Side-chain replacements in an antibody Fv against a BolA-like protein

The target was a BolA-like protein from Basidiomycota: MAIDTTQLEAAIRNAIPVAHLEIEDQSSGCGESYAIILVSPAFEGKNTLARHRMVNEMLKNEIAQMHAFSQVCLYLP

The starting Fv had these heavy (HC) and light (LC) chains, each numbered sequentially: VH: QVQLVQSGAEVKKPGSSVKVSCKASGYNFRVSYIHWVRQAPGQGLEWMGEIVAFYDYTDYNQRFKGRVTITADESTSTAYMELSSLRSEDTAVYYCARLEYTKDTYEEIWGQGTLVTVSS VL: DIVMTQTPLSLSVTPGQPASISCRSSQSLEDDYGYNYLHWYLQKPGQSPQLLIYEASNLASGVPDRFSGSGSGTDFTLKISRVEAEDVGVYYCMQVREFPYTFGQGTKLEIK

Modelled complex:
Amino acid sequence: MAIDTTQLEAAIRNAIPVAHLEIEDQSSGCGESYAIILVSPAFEGKNTLARHRMVNEMLKNEIAQMHAFSQVCLYLP
Amino acid sequence: QVQLVQSGAEVKKPGSSVKVSCKASGYNFRVSYIHWVRQAPGQGLEWMGEIVAFYDYTDYNQRFKGRVTITADESTSTAYMELSSLRSEDTAVYYCARLEYTKDTYEEIWGQGTLVTVSS
Amino acid sequence: DIVMTQTPLSLSVTPGQPASISCRSSQSLEDDYGYNYLHWYLQKPGQSPQLLIYEASNLASGVPDRFSGSGSGTDFTLKISRVEAEDVGVYYCMQVREFPYTFGQGTKLEIK
């Protein structure tokens, strides 16, 4: 089952405080591949890999429906 | 296939600046980390800093902060590293590397390196 | 800064024999979930560094399975089960636990 951008955005916003979020469907609208930029205060004090693991865990069901997923996770004070 | 192509070798005088470019071939320039690493002749590797094109987010090794500026141009998928107030000890090969965090994997692609020689 | 110390600094190995390289960090590289933020690289003569092992034990894409990584916390080991001529170069460990990221001083591998 493919996941659309609206479903993905809702999943992210329900799981973590969002300061900024960009979602790009890299499969021409087919919902199979996504890239995100996520800025969250919840990333404070975590290194880059810890942030990526946090996102992978909170979105594990959504990511399982994709062929590809890329992320950049930032804390901006 | 993703590739990073760096600008050519440079010879510089002490006190001048150098700007090395790193052109990425690929679709995920905004959603990737570009790191800069240098290697003096016969020496090990030294991390200089990183950039994410979004917000020009940068983080620098404190040793270089104040002399190094890392920038990115999304329209050309090119990252730049500028090092100012050059000294002879800045003679090194400068590498860019693209880091990508995907589903359960981690990938790195390195540029070919750019030799910068600082001589009086 | 986290200091990374490699041993040995130089290694001379007969082809087909195993090799082992140690990397020690001045602080733990392990997070609360048990993940270790340590990468291994090979820089072959005249080439850019290439990733061999990420996060202590994960083999990077395209890397032969005669390479393996182990360890946790502050002590890490890269092993080559059977050294081949193409394995010559300098091996580096790198911590990515905290900024600034830092490398070990390198281990030069040569064929006897």
């Amino acid at each position: 089952m493919a996941i659309d951008t609206t479903q993905l955005e809702a999943a992210i916003r329900n799981a973590i405080p969002v300061a900024h979020l960009e979602i790009e469907d890299q499969s021409s609208g087919c919902g199979e591949s996504y890239a995100i930029i996520l800025v969250s205060p919840a990333f404070e004090g975590k290194n880059t890999l810890a942030r990526h693991r946090m996102v992978n865990e909170m979105l594990k069901n959504e990511i399982a429906q994709m062929h590809a997923f890329s992320q950049v996770c930032l804390y901006l004070p | 296939q993703v590739q990073l192509v760096q600008s050519g070798a440079e010879v510089k005088k002490p006190g001048s600046s150098v700007k090395v470019s790193c052109k990425a071939s690929g679709y995920n320039f905004r959603v990737s980390y570009i790191h800069w690493v240098r290697q003096a002749p016969g020496q090990g590797l030294e991390w200089m800093g990183e950039i994410v094109a979004f917000y020009d987010y940068t983080d620098y090794n404190q040793r270089f902060k104040g002399r190094v500026t890392i920038t990115a141009d999304e329209s050309t998928s090119t990252a730049y590293m500028e090092l100012s107030s050059l000294r002879s000890e800045d003679t090194a090969v400068y590498y860019c590397a693209r880091l990508e965090y995907t589903k359960d994997t981690y990938e790195e692609i390195w540029g070919q390196g750019t030799l910068v020689t600082v001589s009086s | 800064d986290i200091v990374m110390t490699q041993t040995p600094l130089s290694l001379s190995v007969t082809p087909g024999q195993p090799a082992s390289i140690s990397c020690r960090s001045s602080q733990s590289l392990e997070d609360d979930y048990g993940y270790n933020y340590l990468h291994w690289y090979l820089q072959k003569p005249g080439q850019s560094p290439q990733l061999l092992i990420y996060e202590a034990s994960n083999l990077a894409s395209g890397v032969p399975d005669r390479f393996s990584g182990s360890g946790s916390g502050t002590d890490f080991t890269l092993k080559i089960s059977r050294v081949e001529a193409e394995d010559v170069g300098v091996y580096y460990c790198m911590q990515v636990r905290e900024f600034p990221y830092t490398f070990g001083q390198g281990t030069k591998l040569e064929i006897k």

All structures, and all judgments that binding rose, fell or held steady, were computed rather than measured.

The first design carried LC F99->K, and following this replacement the Fv was predicted to bind more strongly than the starting sequence. The phenylalanine, in CDR-L3, had only grazed target T48, and the lysine made no lasting contact. The gains lay elsewhere: HC Y55 settled against target H20 and L74, and LC Y37 formed a hydrogen bond to target R53, although HC R30 came away from target I37. Any benefit was therefore probably indirect. This design became the baseline, meaning the best so far and the one on which further replacements were made.

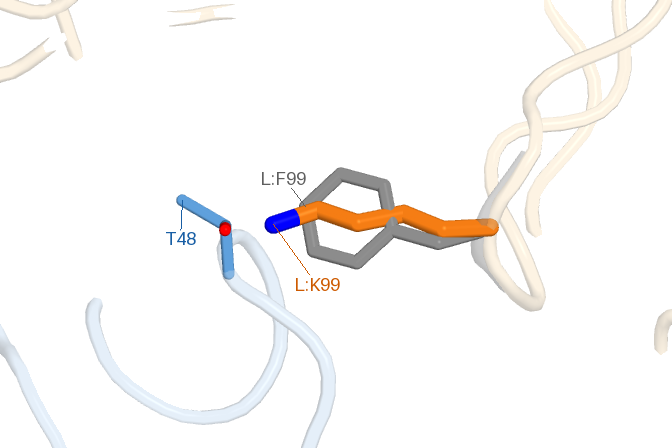
LC F99->K beside target T48, with the old side chain in gray, the new one in orange and the target in blue. Throughout, dashed lines are the polar contacts of just the one model drawn; the text follows the consensus of the predictions, so the two can differ.

Incorporating LC Y37->R was predicted to reduce affinity sharply. This CDR-L1 tyrosine had rested against target N47 and L49 while hydrogen bonding to R53. The arginine kept only the L49 contact, and the backbone of LC V96 lost its hydrogen bond to target N47, while LC Y33 picked up target A50. Putting a positive charge where a target arginine had found a hydrogen-bond partner was a likely source of the penalty. The tyrosine stayed.

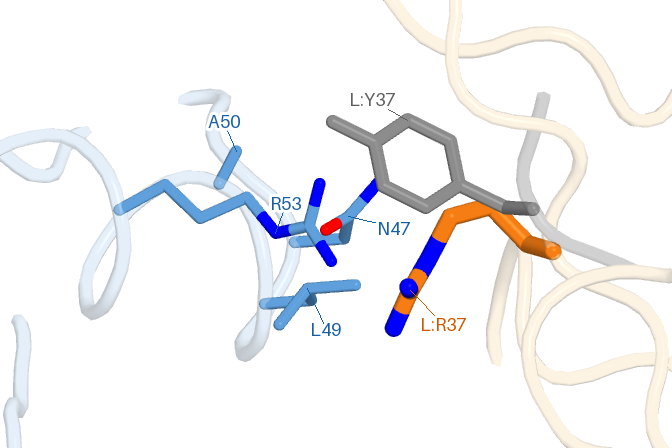
LC Y37->R with target N47, L49, A50 and R53.

Given HC E100->N + LC E55->M, the expected binding was essentially unaltered. In CDR-H3, the glutamate had lain against target S70, which the shorter asparagine scarcely reached. In CDR-L2, methionine preserved the packing against target L49 but gave up the salt bridge to R53. However, LC D31 formed its own salt bridge to that arginine, so one carboxylate may have stood in for another. Neither replacement was carried forward.

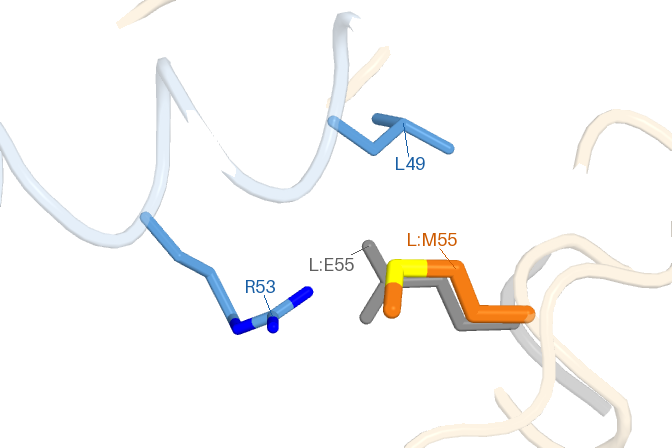
LC E55->M with target L49 and R53.

With HC N28->Q + HC Y33->R + HC V52->W + HC Y101->S, the modelled grip on the target was far worse. The Fv could not be placed reliably, which left only the old contacts to reason from. HC N28 had been peripheral, but HC Y33 had covered target T48, H52 and V72 and hydrogen bonded to H52 and the C73 backbone. HC V52 had also met target V72, and HC Y101 had lain along target L49, H52 and N56. Removing both rings while enlarging the valine plausibly spoiled the fit, though no single replacement could be blamed. All were discarded.

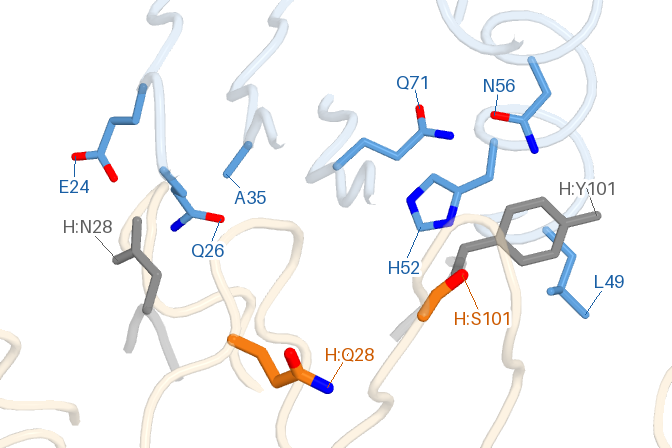
HC Y101->S and HC N28->Q, with the variant laid onto the earlier design's pose, near target Q26, A35, L49, H52 and N56.

The LC Y37->W variant was expected to bind more weakly than the baseline. The larger ring spread over target N47, L49, A50 and R53, but the hydrogen bond to R53 disappeared. A tyrosine hydroxyl can accept a hydrogen bond from arginine, whereas the indole NH of tryptophan is a donor. Together with the arginine result, this suggested that the position needed a polar partner for target R53 as well as a flat surface. Tyrosine was again retained.

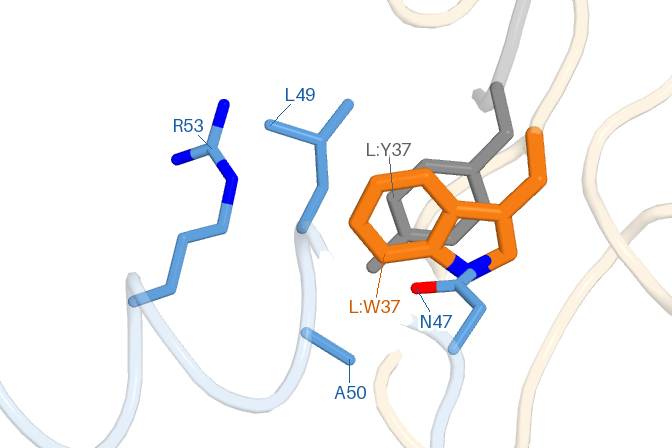
LC Y37->W with target N47, L49, A50 and R53.

Following HC Y101->H + HC Y106->I, both in CDR-H3, the Fv was predicted to bind more strongly. The histidine kept the old contacts with target L49 and H52, let go of N56 and added a hydrogen bond to H52. The isoleucine only brushed target L49, where the tyrosine had packed. A compact ring able to donate or accept a hydrogen bond may have suited this helical patch, or the smaller side chains may have eased crowding, but the effects were not separated. Both replacements entered the baseline.

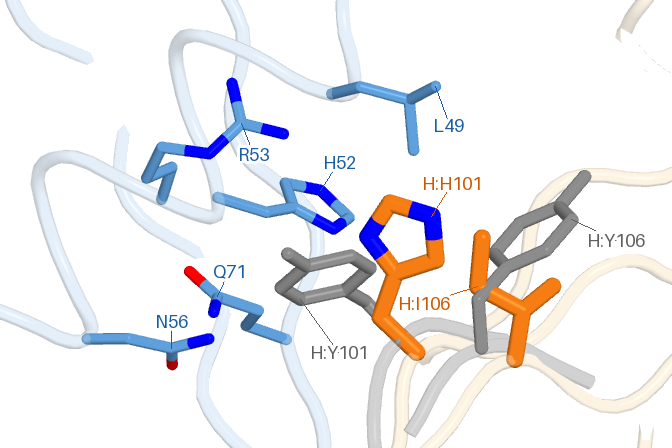
HC Y101->H and HC Y106->I with target L49, H52, R53 and N56.

Incorporating HC N28->S + HC A53->S + HC Y57->V + LC R97->Y boosted the computed affinity. In CDR-H1, HC S28 gave up a hydrogen bond that the asparagine had by then made to target E24. In CDR-H2, position 53 had no stable contact before or after, and HC V57 met target L74 and L76 as the tyrosine had, a reasonable pairing of aliphatic side chains. LC position 97, in CDR-L3, still bonded to target N47 through its backbone. Elsewhere HC R30 regained target I37, HC Y55 left target V39 and L74, and LC V96 lost its bond to target N47. These contacts did not explain the gain, and the replacements were carried forward as a group.

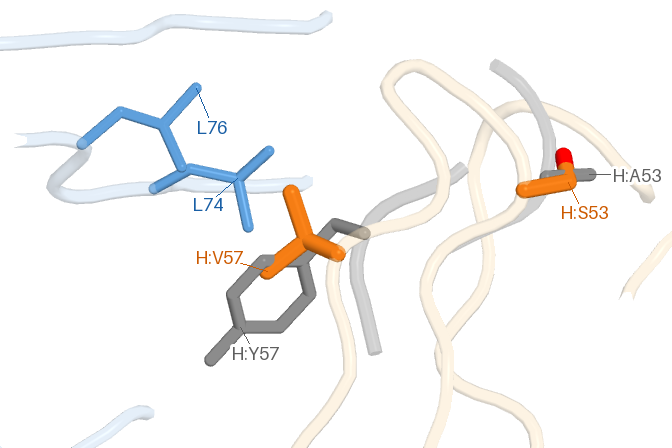
HC Y57->V and HC A53->S with target L74 and L76.

Given HC Y33->F, predicted binding was greatly diminished. This replacement removed just a hydroxyl from CDR-H1. The ring still sat against target T48, H52 and V72 and even reached L74, but the hydrogen bonds to target H52 and the C73 backbone were gone. HC R30 also slipped off target I37. New hydrogen bonds from HC E100 to target S70, and between the backbones of HC H101 and target Q71, did not compensate. The hydroxyl appeared to be an anchor, tying the Fv to a helix and a strand at once, and the baseline kept it.

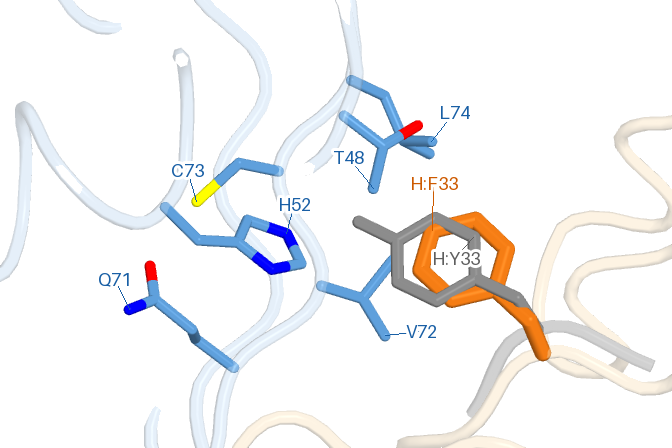
HC Y33->F with target T48, H52, V72, C73 and L74.

With HC Y55->R, the Fv was predicted to grip the target better. By this stage the CDR-H2 tyrosine made only glancing contact with target L76, and the arginine likewise just skimmed H20 and L76. A flexible, charged side chain may have been more comfortable than a poorly packed ring at this edge, but no new salt bridge or hydrogen bond accounted for the improvement. The arginine joined the baseline.

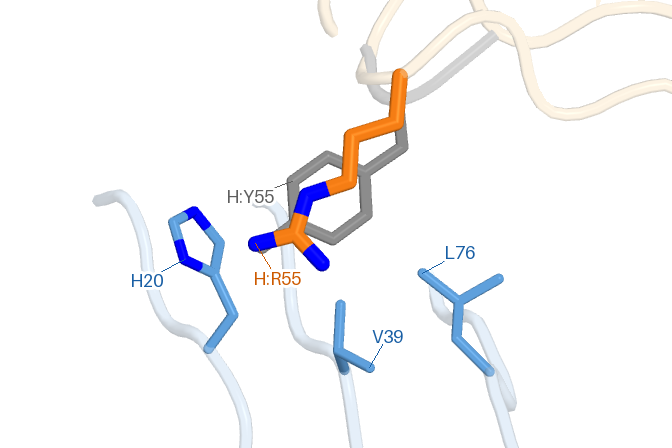
HC Y55->R with target H20, V39 and L76.

The HC D56->Q variant was expected to bind about as tightly as the baseline. Neither side chain at this CDR-H2 position engaged the target consistently, so the negative charge seemed to matter little. The aspartate was left in place.

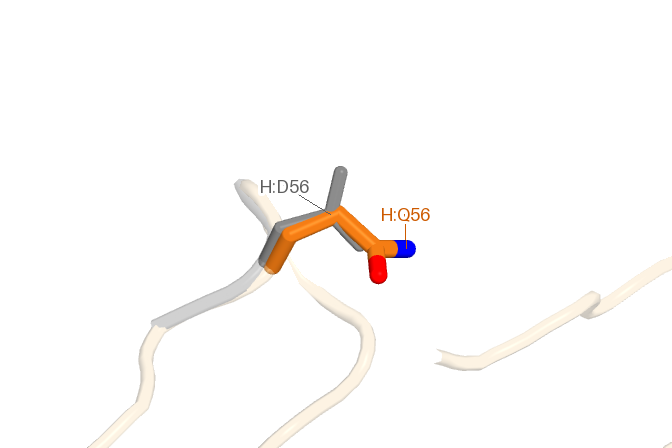
HC D56->Q, with no target residue close enough to be drawn.

Following HC K103->G, modelled binding was about as strong as before. The CDR-H3 lysine had leaned on target I63 and hydrogen bonded to the backbones of I63 and M66. Glycine lost all of this but made a backbone hydrogen bond to target N56. The more flexible loop may have traded one attachment for another of similar worth. The baseline was unchanged.

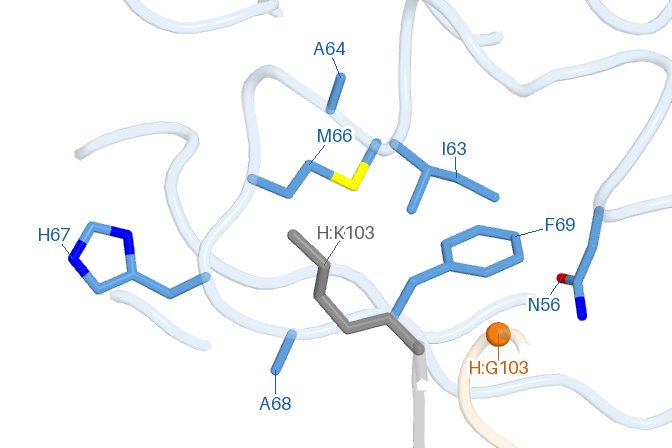
HC K103->G with target N56, I63 and M66.

Incorporating HC T102->I made no appreciable difference to predicted affinity. The threonine, also in CDR-H3, had lightly touched target F69, while the more hydrophobic isoleucine packed against A68. Its neighbour HC K103 gained contact with target A68 too, along with a backbone hydrogen bond to target N56. Extra contacts in this region apparently bought little, and the replacement was not adopted.

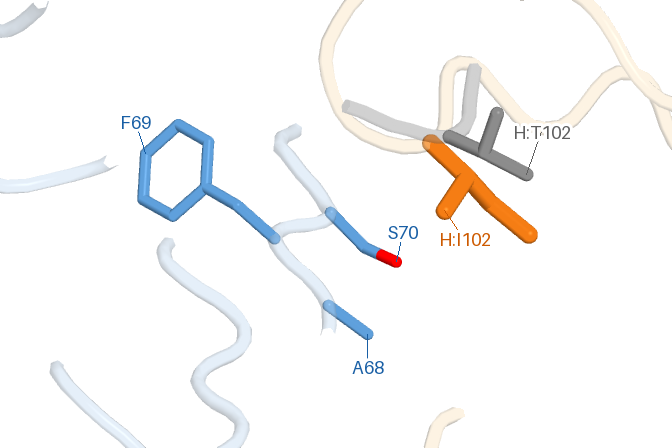
HC T102->I with target A68, F69 and S70.

Given HC T102->I + HC D104->P, the expected binding was diminished. This time the isoleucine merely grazed target F69, as threonine had, and neither aspartate nor proline at HC position 104 held on to the target. Further along the loop, HC I106 lost the packing it had by now established against target L49. Proline restricts the backbone, and in combination with isoleucine it may have shifted CDR-H3 unfavorably. The pair was dropped.

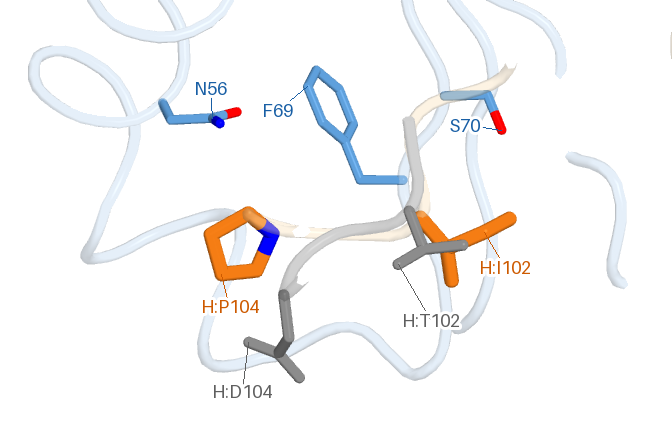
HC T102->I and HC D104->P with target N56, F69 and S70.

With HC D56->Q + HC K103->G, the computed grip was about the same. The glutamine again found no steady partner, and the glycine again exchanged the lysine's contacts at target I63 and M66 for a backbone bond to N56. Replacements that had been neutral separately were neutral together, and the baseline stood.

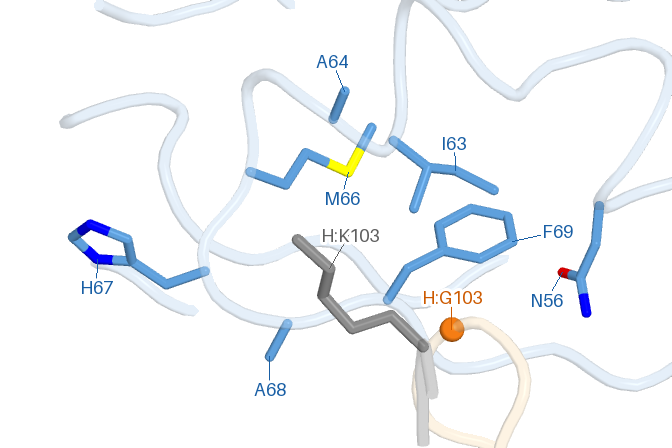
HC K103->G with target N56, I63, A64 and M66.

The HC V31->T + HC R55->H + LC Y37->K + LC Y101->T variant was expected to bind far more weakly than the baseline. HC V31, in CDR-H1, had nestled across the target strands at A35, I36, I37, S70, Q71 and V72, whereas the similarly sized but polar threonine kept only A35 and I37. LC K37 lost the tyrosine's packing and hydrogen bond and brought a like charge close to target R53. HC H55 lay against target L76, and LC T101 gave up a faint contact with target T48.

Elsewhere, HC F54 and HC V57 lost target V39 and L76 respectively, and HC H101 lost its bond to target H52, while HC K103 bonded to the target A64 backbone and LC Y33 reached target R53. Poorer strand packing and charge repulsion were plausible causes, though neither was isolated. None of these replacements was kept.

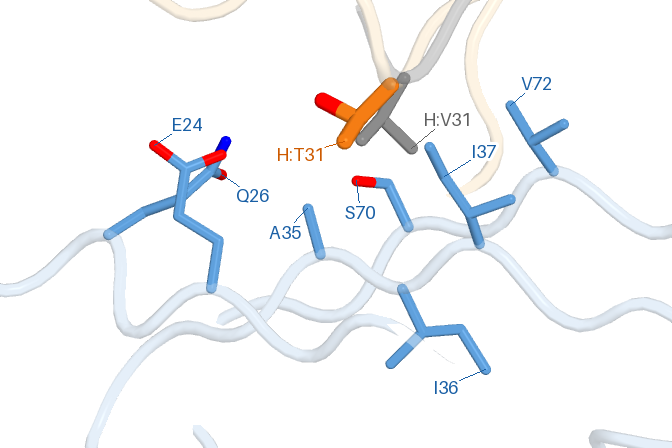
HC V31->T with target A35, I36, I37, S70 and V72.

Following HC D104->P alone, the Fv was predicted to bind about as strongly as before. The position still had no persistent target contact. HC H101 lost its hydrogen bond to target H52 without evident cost, which argued against that bond being the sole reason for the earlier CDR-H3 gain. Since HC T102->I had also been neutral alone, the penalty for pairing it with this proline seemed to arise from the combination. The proline was not carried forward.

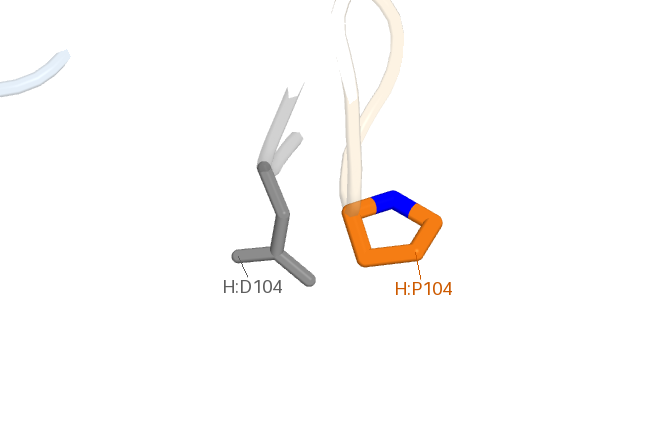
HC D104->P, with no target residue near enough to be shown.

The best design overall was the baseline reached with HC Y55->R, which also contained HC N28->S + HC A53->S + HC Y57->V + HC Y101->H + HC Y106->I + LC R97->Y + LC F99->K. Its interface was modelled with confidence, and its predicted binding was far better than that of the starting Fv.

Its sequence was: VH: QVQLVQSGAEVKKPGSSVKVSCKASGYSFRVSYIHWVRQAPGQGLEWMGEIVSFRDVTDYNQRFKGRVTITADESTSTAYMELSSLRSEDTAVYYCARLEHTKDTIEEIWGQGTLVTVSS VL: DIVMTQTPLSLSVTPGQPASISCRSSQSLEDDYGYNYLHWYLQKPGQSPQLLIYEASNLASGVPDRFSGSGSGTDFTLKISRVEAEDVGVYYCMQVYEKPYTFGQGTKLEIK

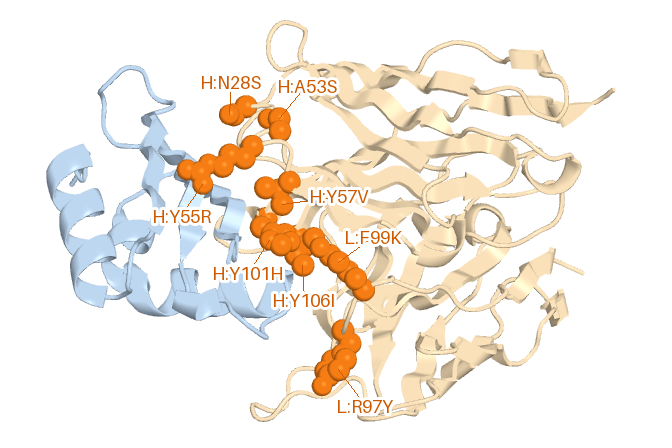
The whole final complex, with the target in pale blue, the Fv in pale orange and the side chains that differ from the start as orange spheres.

Taken together, the predictions favored tyrosines that both packed and hydrogen bonded: HC Y33 at target H52 and the C73 backbone, and LC Y37 at target L49 and R53. Across the target's strands they favored a hydrophobic surface, supplied by HC V31, V52, F54 and V57 and flanked by the salt bridge from HC R30 to target E22, although none of these was tested alone. On the helical side, HC H101 and I106 were preferred as a pair over tyrosines near target L49 and H52. Target R53 was further met by the ring of LC Y35 and by a carboxylate, from LC E55 or apparently LC D31 in its absence. At the margins, arginine at HC 55 and lysine at LC 99 did better than loosely engaged aromatic rings.

HC positions 56, 102, 103 and 104 each tolerated the single replacement tried. The predictions disfavored trading either anchoring tyrosine's hydrogen bonding for more packing, placing a positive charge at LC 37 beside target R53, and combining isoleucine at HC 102 with proline at HC 104.